Researcher: The site on the 4'-phosphopantetheinyl transferase Npt mixes oily side chains with acidic and basic ones, so a minibinder has to cover nonpolar surface without stranding charges.

Target sequence: MRDLLPPEVAVAVAEADDWVGELLPAERACLGERVVESRQRDFTAGRVCARRALARLGVPSVAVPSAPNRSPVWPAGVVGTITHTRGYCAAATARADQVRSVGMDAERHKELNAGVRRLIGLPEEWDDCARLPAGVSWPAVLFSAKETVYKVWHPVVGTWLDFHDARVELDPDSGLFTARITAARLDAAPVPDPPATITGRFAVDAGLVRTAAILLPR

Starting binder: MSEIVKFALEILQQDGSFSMKRNLYKKILMEVLIEVVGLDEEKAIEVAEKIVEKLFKKFDDDEERLEKFVKIVEKIEKTGSYEDVEDID

The predicted pose of the binder on its target:
Amino acid sequence: MRDLLPPEVAVAVAEADDWVGELLPAERACLGERVVESRQRDFTAGRVCARRALARLGVPSVAVPSAPNRSPVWPAGVVGTITHTRGYCAAATARADQVRSVGMDAERHKELNAGVRRLIGLPEEWDDCARLPAGVSWPAVLFSAKETVYKVWHPVVGTWLDFHDARVELDPDSGLFTARITAARLDAAPVPDPPATITGRFAVDAGLVRTAAILLPR
Amino acid sequence: MSEIVKFALEILQQDGSFSMKRNLYKKILMEVLIEVVGLDEEKAIEVAEKIVEKLFKKFDDDEERLEKFVKIVEKIEKTGSYEDVEDID
Repeated sequence: MRDLLPPEVAVAVAEADDWVGELLPAERACLGERVVESRQRDFTAGRVCARRALARLGVPSVAVPSAPNRSPVWPAGVVGTITHTRGYCAAATARADQVRSVGMDAERHKELNAGVRRLIGLPEEWDDCARLPAGVSWPAVLFSAKETVYKVWHPVVGTWLDFHDARVELDPDSGLFTARITAARLDAAPVPDPPATITGRFAVDAGLVRTAAILLPR
Repeated sequence: MSEIVKFALEILQQDGSFSMKRNLYKKILMEVLIEVVGLDEEKAIEVAEKIVEKLFKKFDDDEERLEKFVKIVEKIEKTGSYEDVEDID
């Protein structure tokens, strides 16, 4: 994940052998008492990564609880994001005066079924993917990019962004993606300057699809 | 089996990360809440998140979770309401 984000973003990664750690009391209070062991371990790994990313940013390592909408609560002046999949967890943090928003996503590299492809993609996006090199699940990359775009969008705009509200172009030579938000969704946004375009990076390696993006300050 | 349930089953059999599966469940449930109950988008998001959170906390097994989800959707279709399904057991 470090390779997909600029130097002003602090990143911590944990793989299966690094998931050891404890929740702080304010974090544990956000996790229900009847939650199964695997979910407790995933939630714990995410918060441990988040605290490591805060430390690497030079911010005191404090608890990262959940907001009512289940998103992580970052210290004042910090933006951040957490992602995990089987065998991989990452957190990213940045100072809000250097980075307006940050999003990232990690998925196991696999094919998506026809129903999921219909749910997530625009016809233009499938036409574009048909021209991309073989050996990659481009639907999985597209899904991950749209997850990252939502994570960048939502903290800034505060509204829902549906899969079809963004058109994503993938460039396999540069590892860049560009998401263009629809005019209708921009017009409906309750803020004065919603991001019309979100640019990020993707990589497909080691059985993972990874995507990340930031918004710079206006 | 309703067309909504058939659509859900096609999509939700996707193997994937916890986050991917959770988001697919949420998206389908939002569509059901909007189309069948008539909730606005903000309310549908809120309700879908609460139901999916409970579902994923209670059921580790993908097959059992999907079976419970189908029952939730069927109840929403039958009653036009989401309030009775928030208490999943």

Modeller: All structures here are computed, and each change in binding reflects how a prediction rates the interface, not a measurement. Each variant is compared with the baseline, the best design so far.

Researcher: In the binder's second helix, K27 lies against target L119 and forms a salt bridge with D162. In the third, K57 sits near the like-charged target R70. Do K27M and K57A confer improved recognition?

Modeller: No, predicted recognition worsens sharply, and the binder cannot be placed reliably. Methionine cannot pair with D162, which may outweigh any relief from repulsion, though the two replacements cannot be separated.

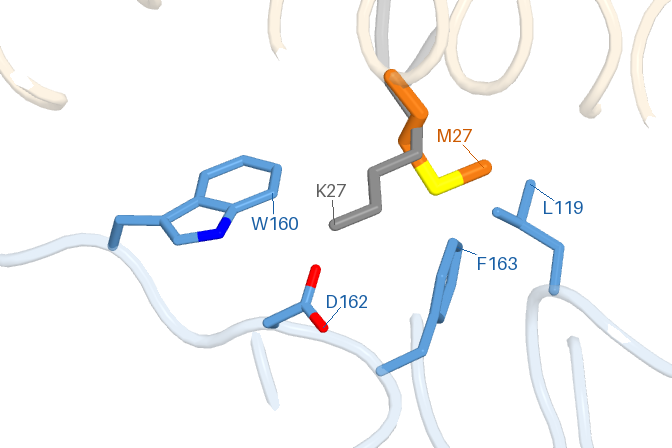
K27M near target L119, W160, D162 and F163, with the old side chain gray, the new one orange and the target's residues blue. These views use one predicted model apiece and draw its polar contacts as dashes; the text counts only contacts that most of the models share.

Researcher: Binder loop residue Q14 hydrogen bonds to the backbone of target E111 and N113, while binder E53 pairs with R70. Do Q14E and E53A leave binding intact?

Modeller: No, they badly impair predicted binding. The binder docks differently, with E14 pairing with target K110 and A53 making no lasting contact. Glutamate lacks glutamine's hydrogen bond donor, which plausibly matters against a backbone.

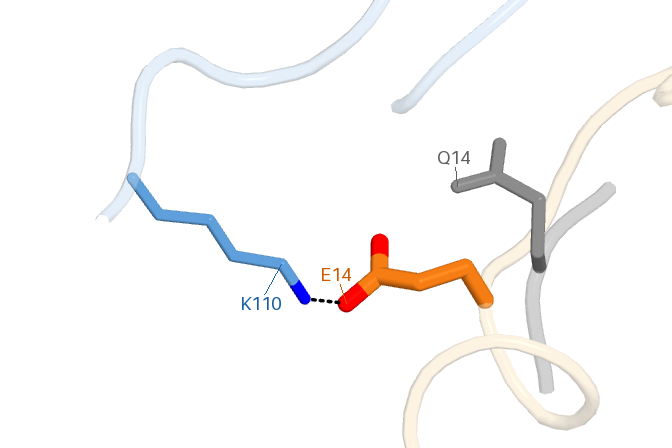
Q14E with target K110.

Researcher: Estimate whether Q14D with E41T improves, impairs or maintains binding. Besides Q14's backbone bonds, this involves binder E41 in the third helix, which touches target W160 and pairs with R185.

Modeller: It likely impairs binding. The binder moves, and neither new residue keeps a contact. Both side chains are shorter and may simply fail to reach.

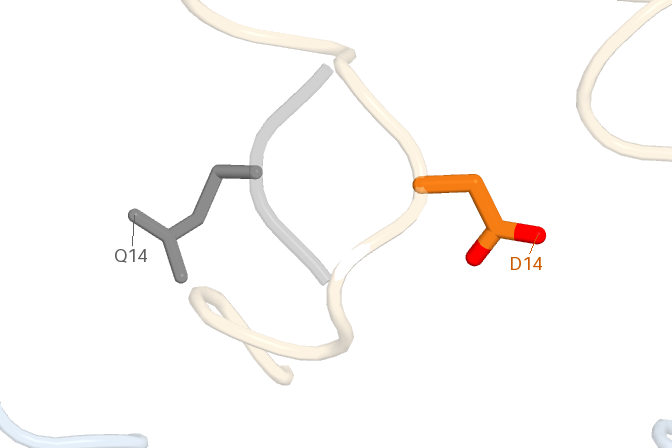
Q14D, with no target residue close enough to be drawn.

Researcher: In the binder's second helix, K26 grazes target W160 and M30 rests on it. Is binding worse or better with K26M and M30H?

Modeller: Better, as predicted, and this becomes the baseline. M26 and H30 both lie against W160, and the binder resettles with its L24 on target F143 and F163. Methionine and a histidine ring probably suit the tryptophan's broad face.

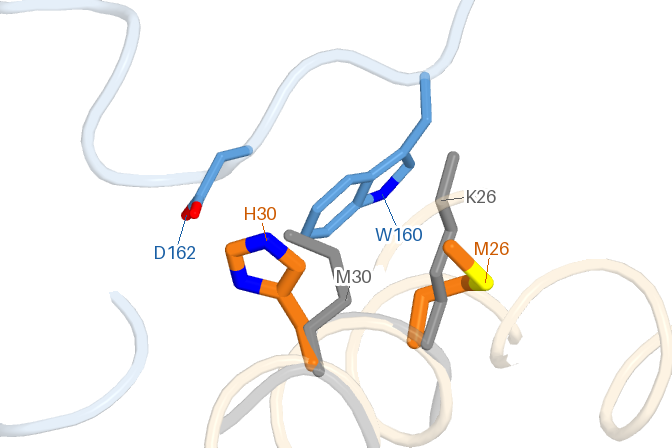
M30H and K26M with target W160 and D162.

Researcher: Binder E31, in the second helix, only brushes target L119, and E49, in the third, brushes W160. Would you expect E31K and E49V to loosen the hold?

Modeller: Yes, the modelled hold loosens. K31 pairs with target D162 and V49 meets N69, but the binder shifts and its L24 leaves F163. The new contacts apparently do not repay those lost.

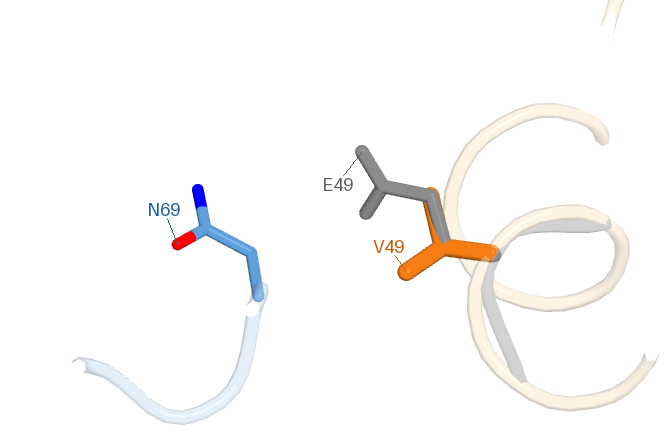
E49V with target N69.

Researcher: Binder F18, at the start of the second helix, contacts target K110, L112 and F143, while E35 has no regular partner. Might the F18P and E35K variant bind more poorly?

Modeller: No; predicted binding is similar, and the baseline stays. P18 meets target H84, and K35 stays off the interface. The aromatic ring seems dispensable, and proline is often comfortable in a helix's first turn.

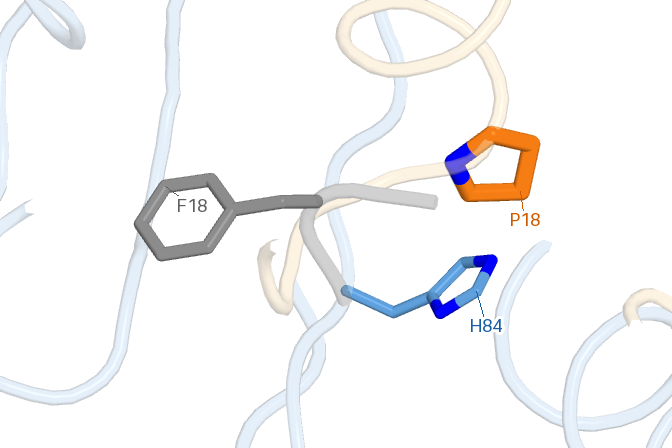
F18P with target H84.

Researcher: F7, in the binder's first helix, lies on target G115 and R118, and F18 has the contacts just described. Do F7L and F18L confer improved recognition?

Modeller: Yes, predicted recognition improves, and both carry forward. L7 covers G115 and L119, L18 only skims R70, and binder M20 and L24 gain contacts. Smaller side chains may let the helices seat more closely.

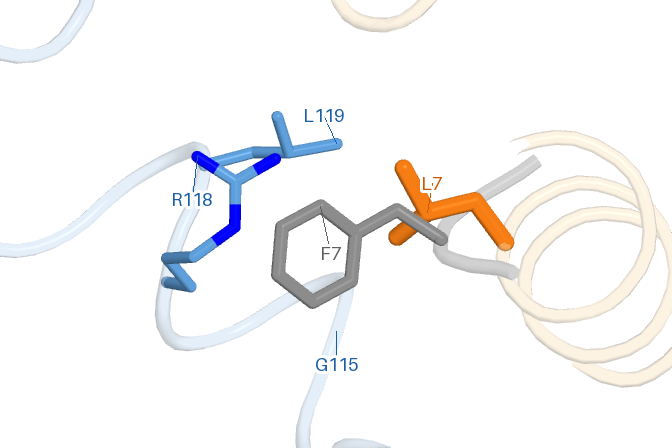
F7L with target G115, R118 and L119.

Researcher: In this baseline, binder E31 pairs with target R118, and F56 in the third helix hydrogen bonds through its backbone to R70. Do E31K and F56M leave binding intact?

Modeller: No, they impair predicted binding. The binder shifts, K31 has no partner, and M56 only grazes target V36 and R39. Putting a positive charge where an acid meets arginine is a plausible cause.

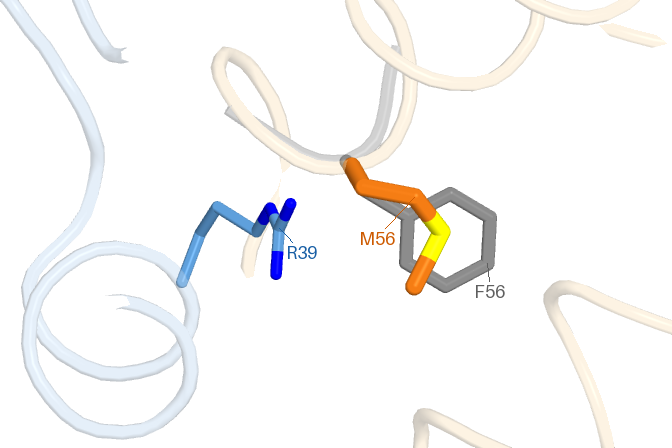
F56M with target R39.

Researcher: Binder Q14 now touches target L112, V116 and F143 and bonds to the N113 backbone, while nearby S17 brushes D105 and E147. Estimate the effect of Q14E with S17G.

Modeller: They likely impair binding. Neither new residue holds a contact, even as binder K21 gains salt bridges to target D105 and E107. Every variant with an acid at 14 fares worse, suggesting that this partly oily spot prefers a neutral amide, although each includes a second replacement.

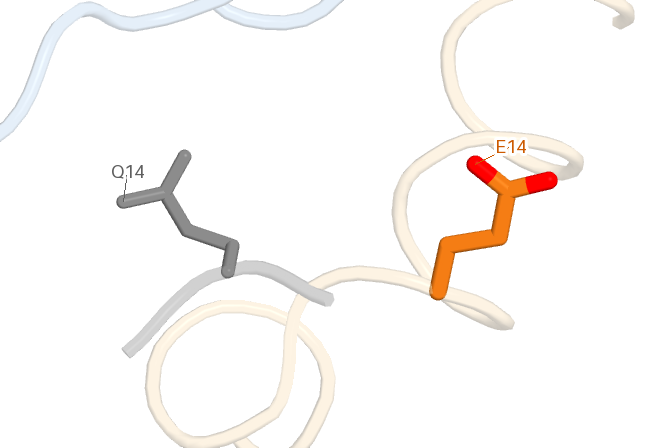
Q14E, with no target residue near enough to be shown.

Researcher: Binder E10, in the first helix, hydrogen bonds with target N113 and G115, and L24 sits against L119, F143 and F163. Is binding worse or better with E10S and L24V?

Modeller: Much worse, by prediction. S10 and V24 hardly reach their old partners, and binder Q14 loses its bond to N113. Valine probably underfills the hydrophobic patch, while serine gives up polar anchoring beside it.

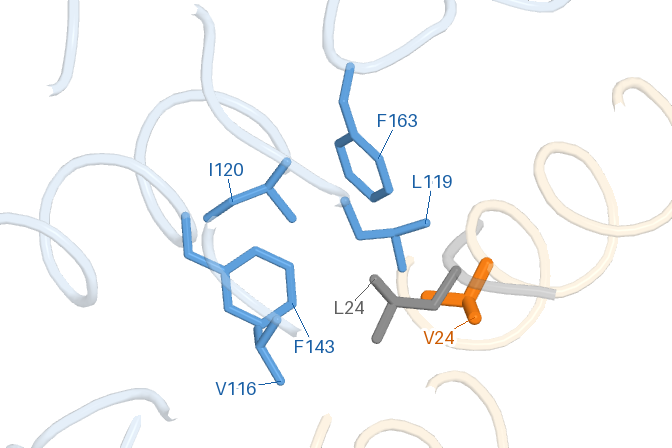
L24V with target V116, L119, I120, F143 and F163.

Researcher: Binder Q13, ending the first helix, skims target N113, and E41 pairs with R185. Would you expect Q13N and E41D to loosen the hold?

Modeller: No, the computed hold is about unchanged, so the baseline stands. N13 loses a marginal contact, and D41 keeps the salt bridge. Charge seems to matter more than length at 41, which may be what the earlier threonine lacks.

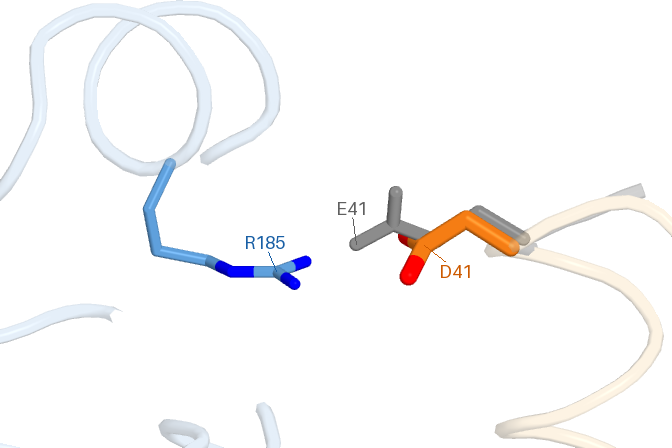
E41D with target R185.

Researcher: Binder E31 still pairs with target R118, and E49 brushes W160. Might the E31F and E49W variant bind more poorly?

Modeller: Yes, poorer binding is expected. W49 lies on target R70, but F31 finds no partner, and the shifted binder loses its S19 bond to E147. Added bulk does not appear to compensate for the lost polar pairings.

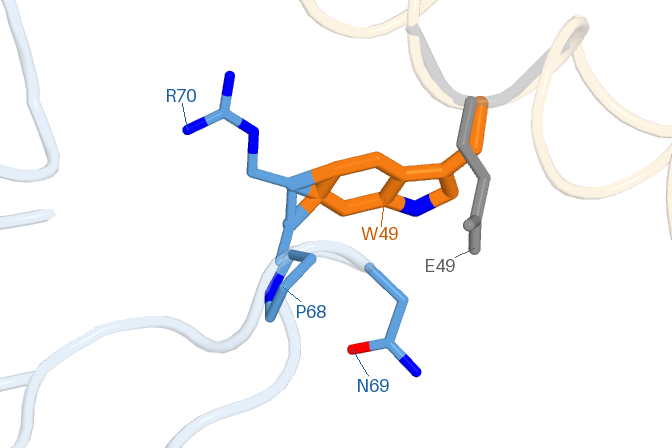
E49W with target P68, N69 and R70.

Researcher: Binder E3, in the first helix, makes no consistent contact, and F56 has its backbone bond to target R70. Do E3R and F56L confer improved recognition?

Modeller: No, predicted recognition worsens. R3 stays unengaged and L56 keeps the bond, so the local contacts do not explain it. Farther away, binder M20 leaves target F163 and K27 leaves H164.

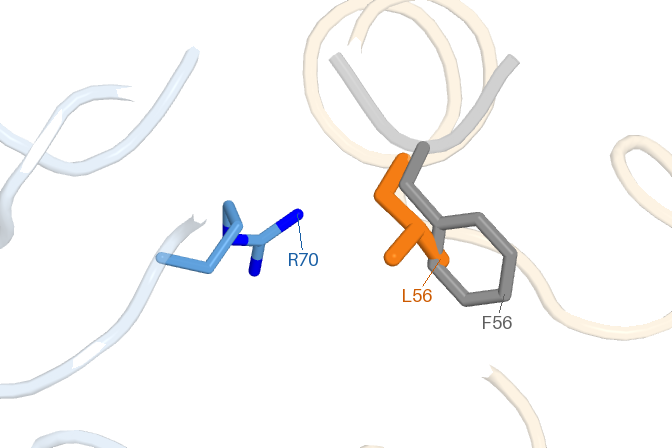
F56L with target R70.

Researcher: G16, in the binder's loop, grazes target E107, and M20, in the second helix, contacts F143, E147 and F163. Do G16V and M20S leave binding intact?

Modeller: Yes, and they improve predicted binding, giving a new baseline. V16 reaches F143, while S20 hydrogen bonds to E107 and still touches F143 and E147. The pair may divide the work, with valine covering the ring and a hydroxyl serving the acids.

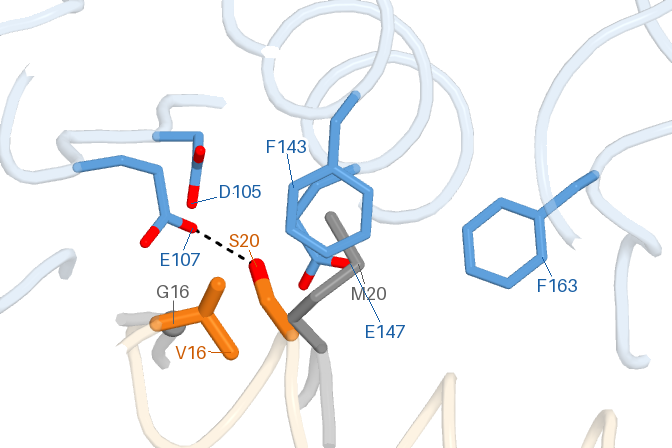
M20S and G16V with target D105, E107, F143, E147 and F163.

Researcher: Binder N23 hydrogen bonds to target E147 and touches Y150, and L24 lies on V116, F143 and F163. Estimate what N23H with L24Q does to binding.

Modeller: It likely impairs binding severely, and no dependable docking emerges. Glutamine would put a polar group into the oily patch, and histidine may not fit asparagine's space. As with valine at 24, a second replacement could share the blame.

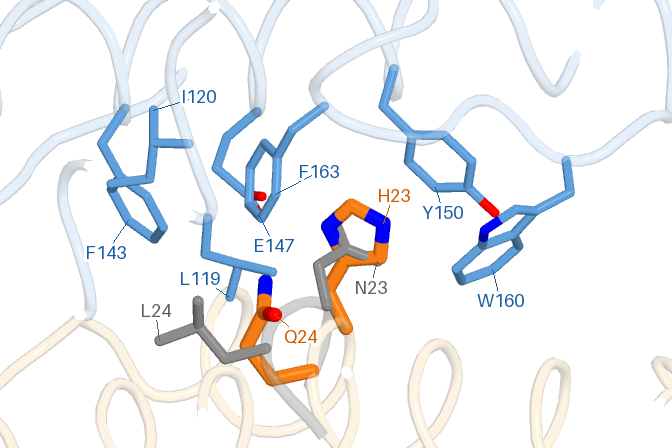
N23H and L24Q with target L119, I120, F143, E147, Y150, W160 and F163.

Researcher: Binder I11, in the first helix, touches target G115, V116 and L119, while L18 skims R39. Is binding worse or better with I11A and L18P?

Modeller: Better, in the prediction, and both enter the baseline. A11 keeps G115 and V116, P18 meets H84, and binder L7 gains G115, R118 and L119. Alanine may let the two helices approach more closely, though proline could contribute too.

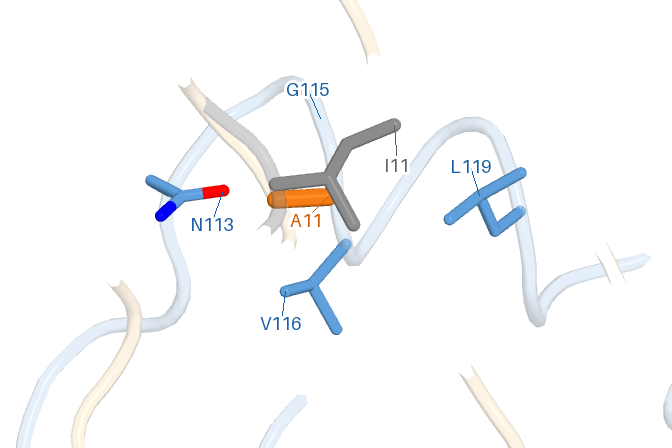
I11A with target N113, G115, V116 and L119.

Researcher: Binder F56 bonds through its backbone to target R70, and D60, in the following loop, pairs with R39. Would you expect F56H and D60A to loosen the hold?

Modeller: No, the predicted hold is about the same, and the baseline stays. H56 disengages, while A60 bonds to R39 through its backbone. Neither original contact appears essential, so the lost R70 bond is an unlikely explanation for the earlier F56M variant.

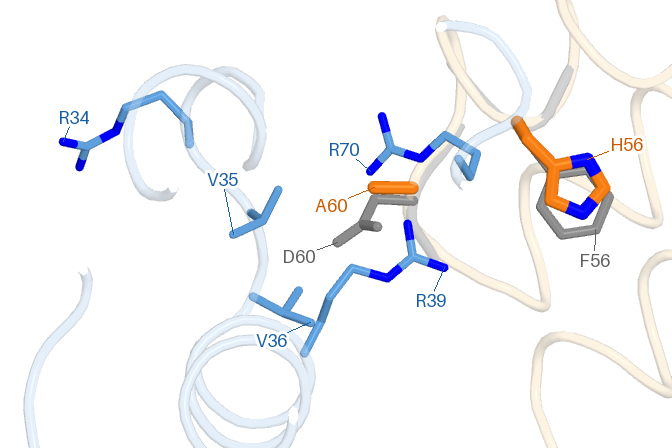
D60A and F56H with target R34, V35, V36, R39 and R70.

Researcher: Which design comes out best overall?

Modeller: The one carrying F7L, I11A, G16V, F18P, M20S, K26M and M30H. Its interface is confidently modelled, and its predicted binding is far better than the starting binder's.

Final binder: MSEIVKLALEALQQDVSPSSKRNLYMKILHEVLIEVVGLDEEKAIEVAEKIVEKLFKKFDDDEERLEKFVKIVEKIEKTGSYEDVEDID

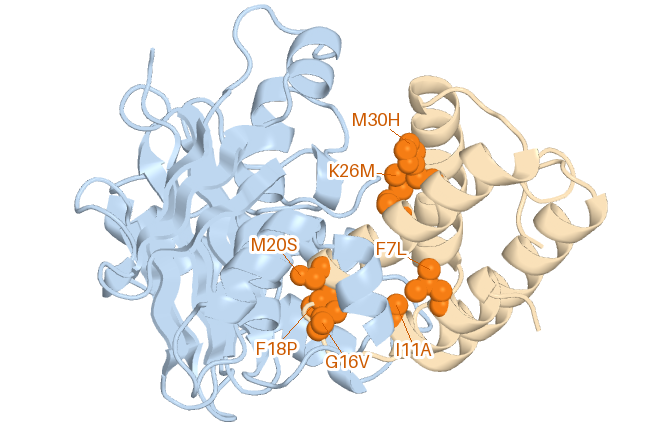
The final complex, with the target pale blue, the binder pale orange and side chains that differ from the start as orange spheres.

Researcher: What does this target want from a binder?

Modeller: The predictions favor nonpolar side chains of well-matched size: leucine at binder 24 against target V116, L119, F143 and F163, valine at 16 on F143, and leucine at 7 with alanine at 11 along the helix bearing G115. Methionine at 26 and histidine at 30 suit target W160.

Around that core, they favor binder E10 and a neutral Q14 at the target's N113 loop, with S17, S19, S20 and N23 hydrogen bonding to the acidic cluster of D105, E107 and E147. Charges are best kept complementary: binder K27 with target D162, E31 with R118, and an acid at 41 with R185.

They disfavor an acid at 14, a shorter or polar residue at 24, removing the charge at 27, and lysine or phenylalanine at 31. Since the replacements all come in pairs, these preferences are inferences, and a gained salt bridge alone is a poor guide to predicted binding.